# Reading an antibody interface on a STAS/SEC14 domain, one candidate at a time

The target is a STAS/SEC14 domain-containing protein from Hyphomicrobiales, possibly one domain of a longer chain. The binder is an antibody Fv, a heavy-chain and a light-chain variable domain, with each chain numbered straight through.

Target sequence: MIQILSAPDNVAAFHVAGTVTASDYDQMIPAIEEKLSDHEDIGILADLTGFEDMTGDALRRDLEYGLSKLGEFHRFKRAAVISDKQWIKAATEMTGKLFPQVEARVFHENEKSKAMEWVSAVH

Starting binder: VH: QVQLVQSGAEVKKPGASVKVSCKVSGYSSIGYAIHWVRQAPGKGLEWMGGFFPFIFFPIYAQKFQGRVTMTEDTSTDTAYMELSSLRSEDTAVYYCATYPPFERKSRSDFPWGRGTLVTVSS VL: QSALTQPPSASGSPGQSVTISCTGTSSDIGDDNLVSWYQQHPGKAPKLMIYEDSKRPSGVPDRFSGSKSGNTASLTVSGLQAEDEADYYCSSLALKKFVEVFGTGTKVTVL

This is the structural model for those sequences.
């Protein structure tokens, strides 16, 4: 389940809870694309504090969307990930090394306001 | 209930390439990270690489860097491992395997494919 | 390259306990590593017995237990049964690099 969070105009923000499905991506992708249509550069905030699992269809949607954006990663200036989970921190750090045009940062689950403030400081 | 069905045995000459397939039944309802592990005759298990959750590209063991390519075809739920510049020491059974998601509580199983024997001989 | 070190063999009588060690450097087995254990019967694919150092998948008997201390991980098989005769491999995932390495394997014999 993905819930769209209230955020500044230049930020797409989501809360992830339980198992993520392909239908959750049907809500998330249009929200991201709307922000991209209105702004040259955006921030992404992902609150993963409730994340437990993903379906195979959700993993496929995630991969397909990411591949479709390979030439546009520079438009995602900052990515804030909220989680205390060790492997999520490790994965975020690895992804930041692979895509240095995106400034990625992990925040503790008690730092949600800091995360929003930091990610919204894009331009 | 999830099954990993691998392609059949192959015989190759040194210098050739091999591409092993791994079809994941039931993938749409339960997401798995697919990794590749090989086992030479009478030897132990050797990790080759695979995909991790939220990491966009496969990660390869250093020993295979430059010779291995791992891909996934999301339209057919099939993972592939291609190994190039084959040598006799690449003779092994090649397994595709599921990896448990980190931070999950328990799941019922984490199946492996039955293995694909690749024989490299001149 | 650097396989994790396991004893080549271990044995016990039915009902006894067997403990298998898996040893590496601090970068192979430590706080930033996740250890798994696999059972492999002859001619079969490996089966996951322990993940995240000490967790059991559903369907794995609780007589299989894992632990990690210092640079050593251990698998203990209590209440040894004939079906436990197999090869056992540890593995360690290094979370800083997302690199995994297997141990050398241990053949367990039930006497």
């Amino acid at each position: 389940m993905i819930q769209i969070l209230s955020a500044p105009d230049n930020v797409a923000a989501f809360h992830v809870a339980g198992t993520v499905t392909a239908s959750d991506y049907d809500q998330m992708i249009p929200a991201i694309e709307e922000k991209l249509s209105d702004h040259e550069d955006i921030g992404i905030l992902a609150d993963l504090t409730g994340f437990e699992d993903m379906t195979g269809d959700a993993l496929r949607r995630d991969l397909e969307y990411g591949l479709s954006k390979l030439g546009e990663f520079h438009r995602f200036k900052r990515a804030a990930v909220i989680s205390d989970k060790q492997w999520i921190k490790a994965a975020t750090e690895m992804t930041g090394k692979l895509f240095p045009q995106v400034e990625a940062r992990v925040f503790h689950e008690n730092e949600k306001s800091k995360a929003m403030e930091w990610v919204s400081a894009v331009h | 209930q999830v099954q990993l069905v691998q392609s059949g045995a192959e015989v190759k000459k040194p210098g050739a390439s091999v591409k092993v397939s791994c079809k994941v039944s039931g993938y749409s309802s339960i997401g798995y990270a697919i990794h590749w592990v090989r086992q030479a005759p009478g030897k132990g298990l050797e990790w080759m690489g695979g995909f991790f959750p939220f990491i966009f590209f496969p990660i390869y063991a250093q020993k295979f860097q430059g010779r291995v390519t791992m891909t996934e075809d999301t339209s057919t739920d099939t993972a592939y491992m291609e190994l190039s510049s084959l040598r006799s020491e690449d003779t092994a059974v090649y397994y595709c395997a599921t990896y448990p998601p980190f931070e999950r509580k328990s799941r019922s199983d984490f199946p492996w494919g039955r293995g694909t024997l690749v024989t490299v001989s001149s | 390259q650097s396989a994790l070190t396991q004893p080549p063999s271990a044995s016990g009588s039915p009902g006894q306990s067997v403990t298998i060690s898996c040893t590496g450097t601090s970068s192979d087995i430590g706080d930033d590593n996740l250890v798994s254990w696999y059972q492999q019967h002859p001619g079969k694919a490996p089966k996951l017995m322990i993940y995240e150092d000490s967790k059991r998948p559903s369907g794995v008997p609780d007589r299989f237990s894992g632990s990690k201390s210092g640079n050593t991980a251990s698998l203990t098989v209590s209440g040894l049964q004939a079906e436990d005769e197999a090869d056992y491999y540890c593995s360690s995932l290094a979370l800083k690099k997302f690199v995994e390495v297997f141990g050398t394997g241990t053949k367990v014999t039930v006497l």

The site is a mostly helical surface. Greasy target residues (Leu59, Leu63, Phe73, Trp87, Ala90, Met94, Leu98, Phe99) sit beside acidic ones (Glu52, Asp53, Asp62, Glu64). At the start, heavy-chain Phe54, Phe56 and Phe57 cover much of the greasy part, heavy-chain Arg104 and Arg107 pair with target Asp53, and light-chain Leu95 and Phe98 lie along the helix carrying Ala90.

Everything here is computed: the complexes are predicted structures, and each binding effect is judged from those models, not from an experiment. Each candidate is compared with the running best.

## 1. Heavy-chain 57 and 101, light-chain 96

Problem: Heavy-chain Phe57 in CDR-H2 rests on target Phe99. Heavy-chain Pro101 in CDR-H3 has no lasting contact, and light-chain Lys96 in CDR-L3 only grazes target Met94 and Lys97. Do valine in place of Phe57, valine in place of Pro101 and asparagine in place of Lys96 improve complementarity at the interface with the target?

Solution: Yes, binding is predicted to improve, and this candidate becomes the running best. Val57 keeps Phe99, Val101 now reaches target Trp87, and Asn96 stays loosely placed. Removing a positive charge near target Lys97 may help, though the three changes can't be separated.

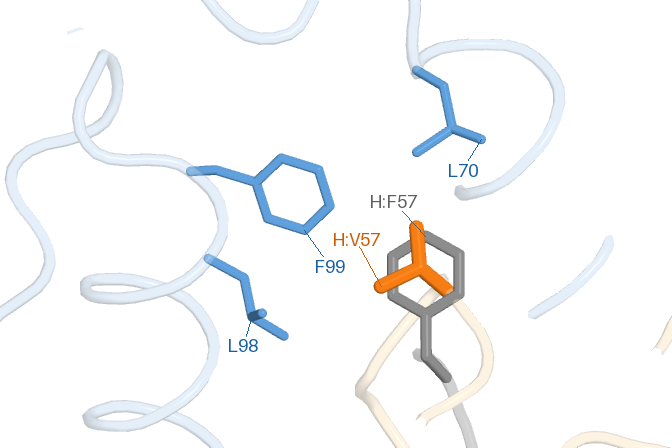
Valine in place of heavy-chain Phe57, with target Leu70, Leu98 and Phe99; the old side chain is gray, the new one orange and the target blue. Here and below, any dashes link polar atoms that lie close in one sampled model; the text follows the consensus of the predictions, so the two can differ.

## 2. Heavy-chain 59 and 103

Problem: Heavy-chain Ile59 in CDR-H2 lightly touches target Met94, and heavy-chain Glu103 in CDR-H3 comes near target Asp53. How would you characterise the impact of valine in place of Ile59 and leucine in place of Glu103 on the bound state?

Solution: The bound state is predicted to be strongly destabilised, so the running best stays. Val59 loses its light contact, while Leu103 settles against Asp53. A greasy side chain is probably a poor partner for that acid. Val101 and light-chain Phe98 also lose target Trp87.

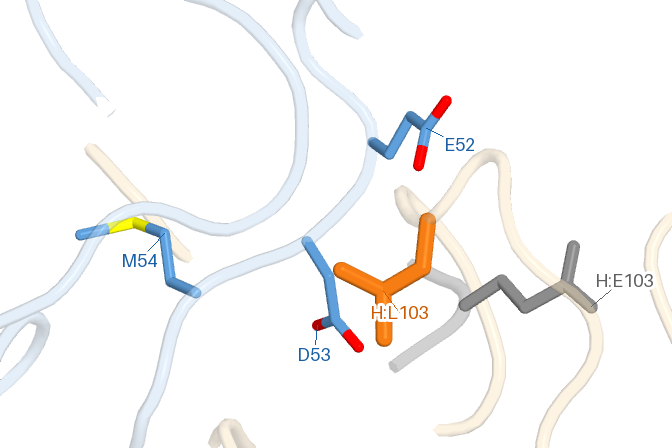
Leucine in place of heavy-chain Glu103, with target Glu52, Asp53 and Met54.

## 3. Heavy-chain 53 and light-chain 95

Problem: Heavy-chain Pro53 in CDR-H2 lies against target Trp87. Light-chain Leu95 in CDR-L3 covers target Gln86, Trp87 and Ala90. Should glutamate in place of Pro53 and alanine in place of Leu95 go into the affinity-maturation round?

Solution: No; together they seem to undermine predicted binding badly, and neither is kept. Glu53 has no lasting contact, and Ala95 keeps only a faint one with Ala90. The likely reason is lost nonpolar surface, though the pair doesn't show which loss matters more.

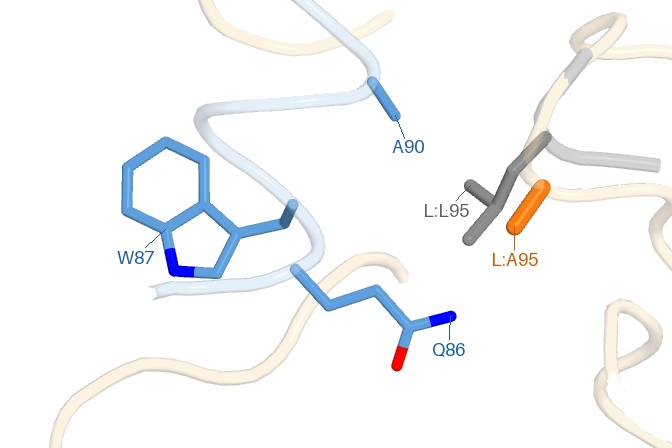
Alanine in place of light-chain Leu95, with target Gln86, Trp87 and Ala90.

## 4. Heavy-chain 56 and light-chain 98

Problem: Heavy-chain Phe56 in CDR-H2 touches target Asp62, Leu63, Gly66 and Phe73. Light-chain Phe98 in CDR-L3 touches target Trp87, Ala90, Ala91 and Met94. I'm worried that asparagine in place of Phe56 and leucine in place of Phe98 might wreck binding. Should I be?

Solution: Yes, binding is predicted to worsen greatly, and the running best is unchanged. Asn56 holds only Leu63, and Leu98 only Met94. Each change gives up an aromatic ring on a largely greasy surface, which probably explains the shrunken contact.

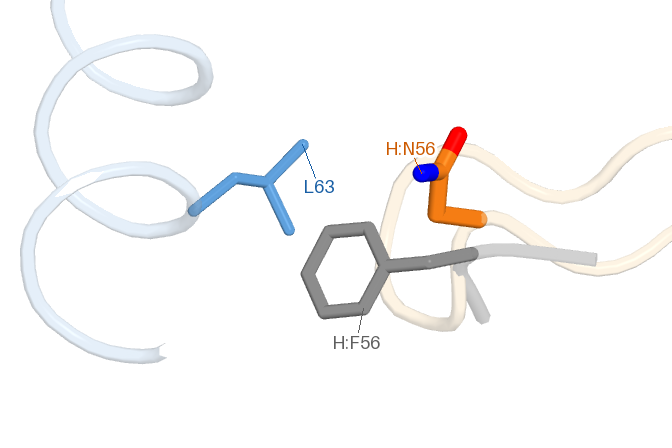
Asparagine in place of heavy-chain Phe56, with target Leu63.

## 5. Heavy-chain 31 and 32, light-chain 32

Problem: Heavy-chain Gly31 in CDR-H1 has no lasting contact. Its neighbour Tyr32 brushes target Leu59 and Arg60, and light-chain Asp32 in CDR-L1 brushes target Gln86. Do asparagine in place of Gly31, isoleucine in place of Tyr32 and glutamine in place of Asp32 improve complementarity at the interface with the target?

Solution: No, binding is predicted to worsen greatly, and none is carried forward. Yet the Asn31 side chain gains hydrogen bonds to target Asp53 and to the backbone of Met54. Ile32 and Gln32 still touch only lightly. Elsewhere, heavy-chain Phe54 loses Asp62 and light-chain Phe98 loses Trp87. The contacts alone don't account for so large a drop.

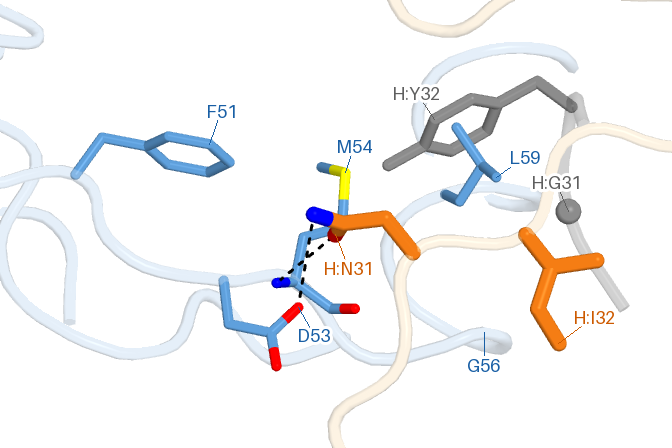
Asparagine in place of heavy-chain Gly31 and isoleucine in place of heavy-chain Tyr32, with target Phe51, Asp53, Met54, Gly56 and Leu59.

## 6. Heavy-chain 32 and 104

Problem: Tyr32 is still lightly placed against target Leu59 and Arg60. Heavy-chain Arg104 in CDR-H3 now only skims target Asp53, Met54 and Gly56. How would you characterise the impact of valine in place of Tyr32 and lysine in place of Arg104 on the bound state?

Solution: The bound state is predicted to be strongly destabilised, and the running best stands. Val32 makes a firmer contact with Leu59, but Lys104 touches nothing steadily. Lysine keeps the positive charge, so charge alone can't explain the result; the different shapes of the new side chains may matter.

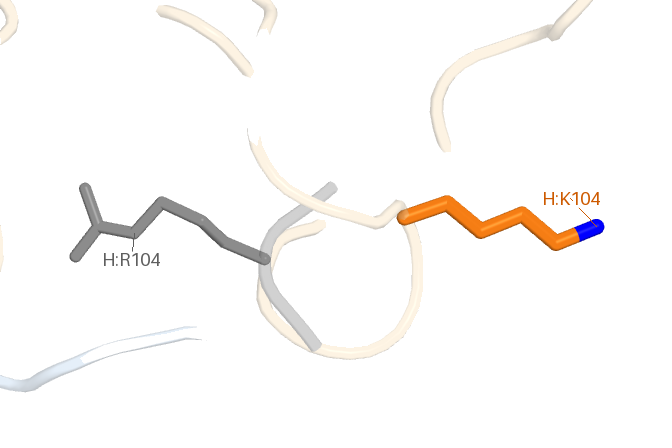
Lysine in place of heavy-chain Arg104, with no target residue close enough to be drawn.

## 7. Heavy-chain 57 and 102, light-chain 96

Problem: Val57 sits on target Phe99, heavy-chain Phe102 in CDR-H3 sits on target Leu59, and light-chain Asn96 skims target Met94 and Lys97. Should isoleucine in place of Val57, glutamate in place of Phe102 and methionine in place of Asn96 go into the affinity-maturation round?

Solution: No; the set seems to undermine predicted binding badly, and it is dropped. The model doesn't settle on a trustworthy arrangement, so no new contacts can be read. Putting a charge where an aromatic ring met leucine is a plausible cause, but not an isolated one.

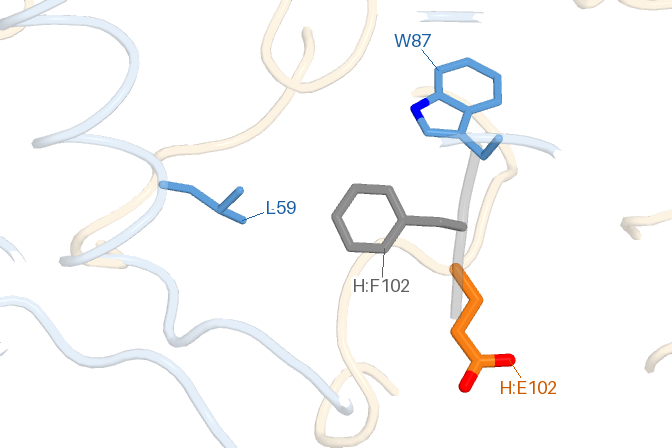
Glutamate in place of heavy-chain Phe102, with target Leu59 and Trp87.

## 8. Heavy-chain 27 and 57, light-chain 96

Problem: Heavy-chain Tyr27 in CDR-H1 grazes target Asp57, Val57 holds target Phe99, and Asn96 remains loose near Met94 and Lys97. I'm worried that asparagine in place of Tyr27, isoleucine in place of Val57 and isoleucine in place of Asn96 might wreck binding. Should I be?

Solution: Yes, binding is predicted to worsen greatly, and the running best remains. Asn27 loses its faint contact, Ile57 shifts from Phe99 to target Leu98, and Ile96 stays loose. Some contacts appear elsewhere, including a hydrogen bond from heavy-chain Thr74 to target Glu64, so the contact picture doesn't explain the size of the fall.

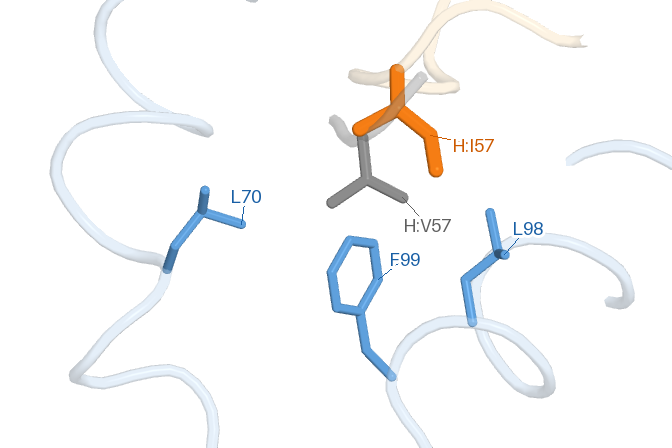
Isoleucine in place of heavy-chain Val57, with target Leu70, Leu98 and Phe99.

## 9. Heavy-chain 30, 31 and 52

Problem: Heavy-chain Ile30 and Gly31 in CDR-H1 have no lasting contact, while Phe52 in CDR-H2 lies on target Trp87. Do proline in place of Ile30, glutamine in place of Gly31 and leucine in place of Phe52 improve complementarity at the interface with the target?

Solution: No, binding is predicted to worsen greatly, and nothing is kept. Pro30 gains target Gly56 and Leu59, and the Gln31 side chain hydrogen-bonds to the backbone of Met54. But Leu52 loses Trp87, Phe54 loses Met54 and Asp62, and Phe56 loses Phe73. The new CDR-H1 contacts probably come at the expense of the aromatic core.

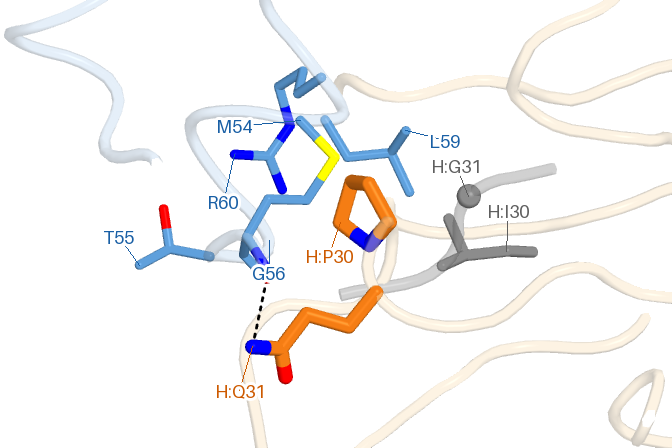
Proline in place of heavy-chain Ile30 and glutamine in place of heavy-chain Gly31, with target Met54, Thr55, Gly56, Leu59 and Arg60.

## 10. Heavy-chain 30 and 101, light-chain 34

Problem: Ile30 has no lasting contact, Val101 rests on target Trp87, and light-chain Leu34 in CDR-L1 brushes target Gln86 and Trp87. How would you characterise the impact of glutamate in place of Ile30, isoleucine in place of Val101 and asparagine in place of Leu34 on the bound state?

Solution: The bound state is predicted to be strongly destabilised, and the running best holds. Glu30 forms a backbone-to-backbone hydrogen bond with target Gly56, but Ile101 only grazes Trp87 and Asn34 touches nothing steadily. Light-chain Phe98 also leaves Trp87. Weaker nonpolar contact around that tryptophan is a likely factor.

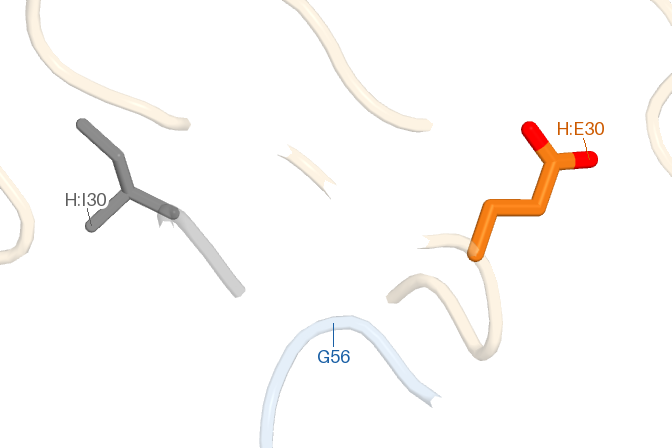
Glutamate in place of heavy-chain Ile30, with target Gly56.

## 11. Heavy-chain 56 and 103

Problem: Phe56 covers target Asp62, Leu63, Gly66 and Phe73, and Glu103 skims target Asp53. Should tyrosine in place of Phe56 and lysine in place of Glu103 go into the affinity-maturation round?

Solution: Yes; the pair seems to boost predicted binding, and it becomes the running best. Tyr56 keeps all four of those contacts and adds a hydrogen bond to Asp62. Lys103 stays loosely placed near Asp53 and Met54. Both changes plausibly suit nearby acids, one with a hydroxyl and one with a positive charge, but their shares are unknown.

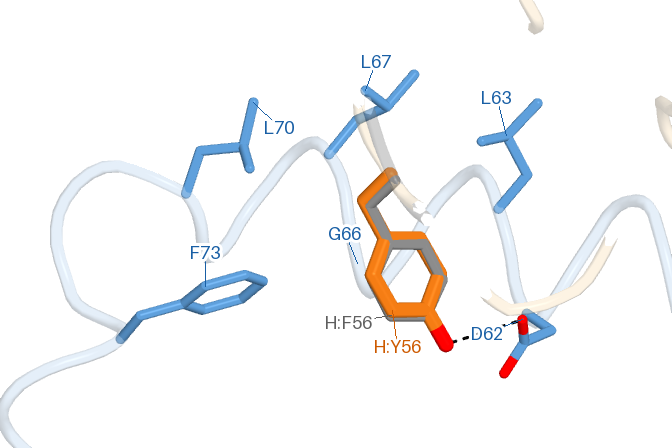
Tyrosine in place of heavy-chain Phe56, with target Asp62, Leu63, Gly66, Leu67, Leu70 and Phe73.

## 12. Heavy-chain 33 and 52, light-chain 100

Problem: Heavy-chain Ala33 in CDR-H1 and light-chain Glu100 in CDR-L3 have no lasting contact, while Phe52 rests on target Trp87. I'm worried that glycine in place of Ala33, tyrosine in place of Phe52 and serine in place of Glu100 might wreck binding. Should I be?

Solution: No, they should enhance it, according to the prediction, and all three join the running best. None of the new residues touches the target steadily. Instead, the side chain of heavy-chain Ser29 hydrogen-bonds to the backbone of target Gly56, Ile30 reaches Leu63, and Ile59 reaches Leu98. The benefit therefore looks indirect, perhaps through a small shift of the loops.

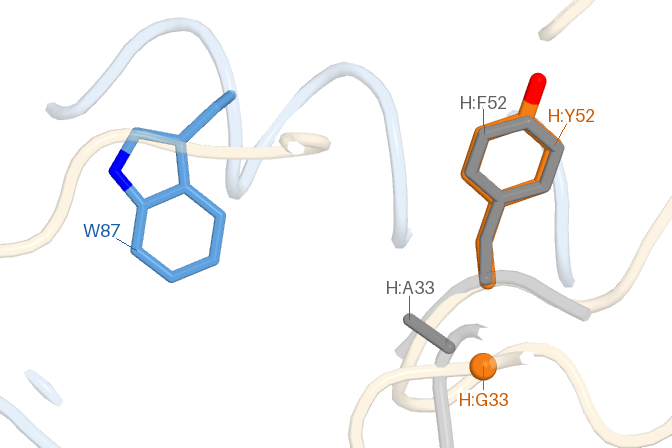
Tyrosine in place of heavy-chain Phe52 and glycine in place of heavy-chain Ala33, with target Trp87.

## 13. Heavy-chain 29 and 57, light-chain 32

Problem: Ser29 in CDR-H1 now bonds to and rests on target Gly56. Val57 touches target Leu98 and Phe99, and light-chain Asp32 grazes target Gln86. Do threonine in place of Ser29, glutamate in place of Val57 and glutamate in place of Asp32 improve complementarity at the interface with the target?

Solution: No, binding is predicted to worsen, and the running best stays. Thr29 loses Gly56, Glu57 keeps Phe99 but not Leu98, and Glu32 is as loose as Asp32 was. A charge at 57 probably sits badly against such a greasy patch.

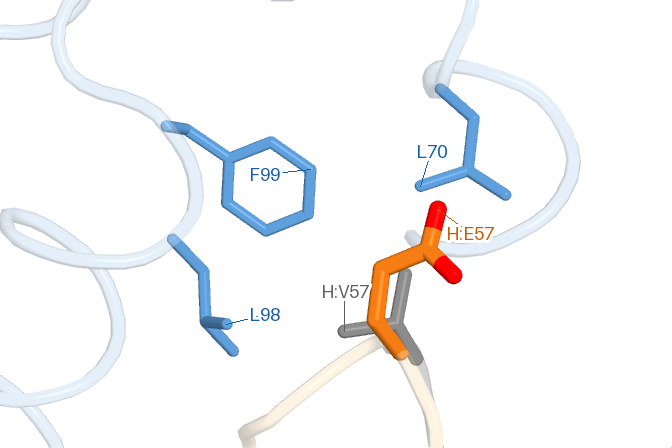
Glutamate in place of heavy-chain Val57, with target Leu70, Leu98 and Phe99.

## 14. Heavy-chain 29 and 54, light-chain 32

Problem: Ser29 holds target Gly56, heavy-chain Phe54 in CDR-H2 spans target Met54, Leu59 and Asp62, and Asp32 grazes Gln86. How would you characterise the impact of leucine in place of Ser29, isoleucine in place of Phe54 and glutamate in place of Asp32 on the bound state?

Solution: The bound state is predicted to be strongly destabilised, and none of this is kept. There is no reliable model from which to read new contacts. Isoleucine lacks the aromatic ring that Phe54 offers, which may contribute.

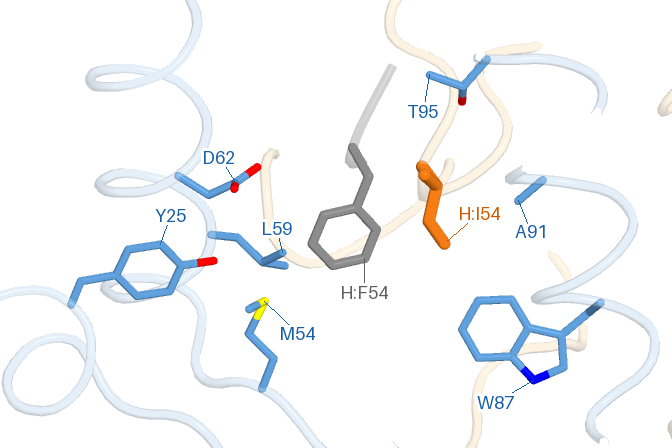
Isoleucine in place of heavy-chain Phe54, with target Tyr25, Met54, Leu59, Asp62, Trp87, Ala91 and Thr95.

## 15. Light-chain 95 and 98

Problem: Leu95 rests on target Gln86, and Phe98 covers target Ala90, Ala91 and Met94. Should threonine in place of Leu95 and valine in place of Phe98 go into the affinity-maturation round?

Solution: No; they seem to undermine predicted binding, and the running best is unchanged. Thr95 moves to Ala90, and Val98 keeps only Met94. Heavy-chain Tyr52 does gain a side-chain hydrogen bond to the backbone of Trp87, but Ile30 loses Leu63. Valine is probably too small to replace the phenylalanine's coverage.

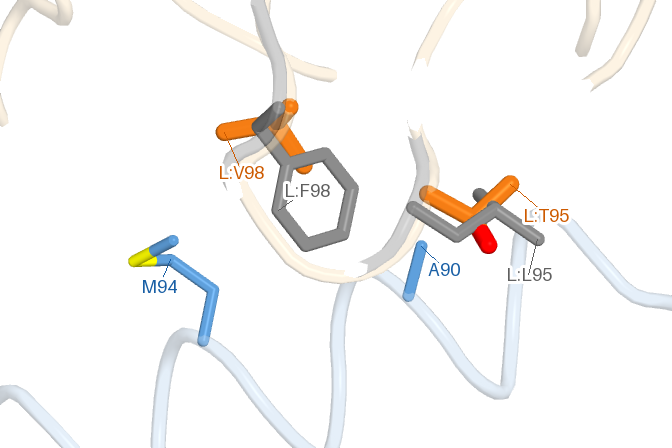
Threonine in place of light-chain Leu95 and valine in place of light-chain Phe98, with target Ala90 and Met94.

## 16. Heavy-chain 33 and 52, light-chain 34

Problem: Gly33, Tyr52 and light-chain Leu34 all lack steady contact with the target. I'm worried that alanine in place of Gly33, isoleucine in place of Tyr52 and tyrosine in place of Leu34 might wreck binding. Should I be?

Solution: Yes, binding is predicted to worsen greatly, and the changes are set aside. The new residues don't touch the target either, but Ile30 loses Leu63, Tyr32 loses Gly56 and Ile59 loses Leu98. These positions may act by supporting the loops around them.

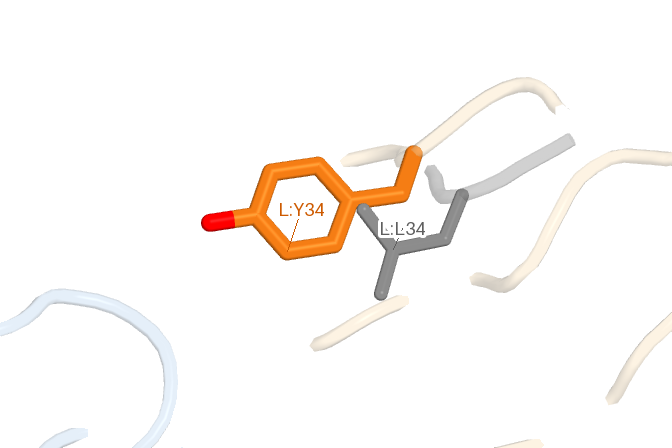
Tyrosine in place of light-chain Leu34, with no target residue close enough to be drawn.

## 17. Heavy-chain 29, 54 and 102

Problem: Ser29 holds target Gly56, Phe54 spans Met54, Leu59 and Asp62, and Phe102 lies on Trp87. Do tyrosine in place of Ser29, aspartate in place of Phe54 and alanine in place of Phe102 improve complementarity at the interface with the target?

Solution: No, binding is predicted to worsen greatly, and the running best stands. Again no dependable arrangement emerges, so the new contacts are unknown. An acid at 54 would replace greasy surface and face target Asp62, a likely source of repulsion.

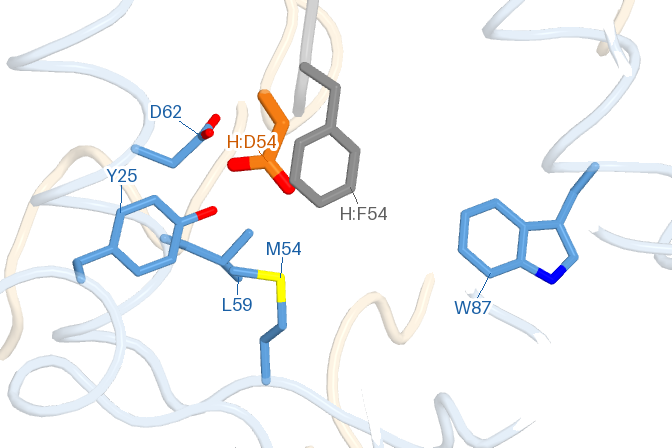
Aspartate in place of heavy-chain Phe54, with target Tyr25, Met54, Leu59, Asp62 and Trp87.

## The overall best

The best design is the twelfth candidate, which carries the changes from candidates 1, 11 and 12. It is predicted to bind far better than the starting design, and its modelled interface is confident.

Final binder: VH: QVQLVQSGAEVKKPGASVKVSCKVSGYSSIGYGIHWVRQAPGKGLEWMGGFYPFIYVPIYAQKFQGRVTMTEDTSTDTAYMELSSLRSEDTAVYYCATYPVFKRKSRSDFPWGRGTLVTVSS VL: QSALTQPPSASGSPGQSVTISCTGTSSDIGDDNLVSWYQQHPGKAPKLMIYEDSKRPSGVPDRFSGSKSGNTASLTVSGLQAEDEADYYCSSLALNKFVSVFGTGTKVTVL

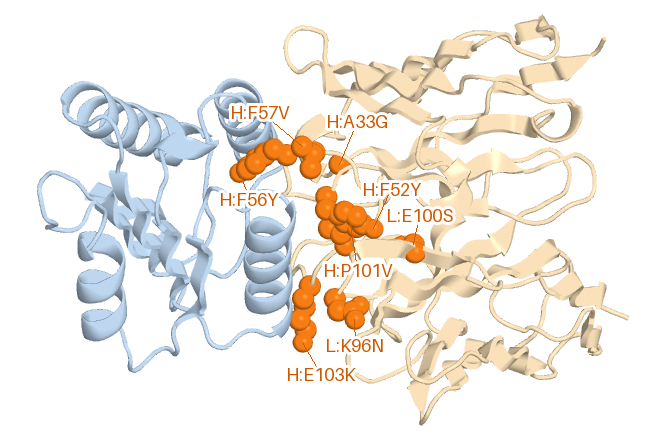
The whole final complex, with the target pale blue, the binder pale orange and the side chains that differ from the start shown as orange spheres.

## What this target wants from a binder

The predictions favor an aromatic core from the heavy chain. Position 54 does best as phenylalanine, against target Met54, Leu59 and Asp62. Position 56 wants a ring, and tyrosine can also bond to Asp62. Phe102 belongs on Trp87. Position 57 favors a compact, greasy valine beside Leu98 and Phe99; isoleucine and glutamate there both appear only in losing sets.

On the light chain, Phe98 and Leu95 are worth keeping. Smaller replacements at both shrink or shift the contact, though the two were never altered separately from other changes.

Near target Glu52 and Asp53, positive charge looks suitable: Lys105 pairs with Glu52 in the final model, and lysine at 103 arrived in a winning pair. In CDR-H1, Ser29 suits the backbone of Gly56, and threonine, leucine and tyrosine there all came with losses.

What to avoid, then, is acid or small polar side chains over the greasy patch, and trimming of the large side chains that cover it. Extra hydrogen bonds in CDR-H1 are no guarantee either, as Asn31 and Gln31 show. Residues without direct contact, such as 33 and 52, still deserve care. Most changes were made in groups, so these are leanings, not proofs.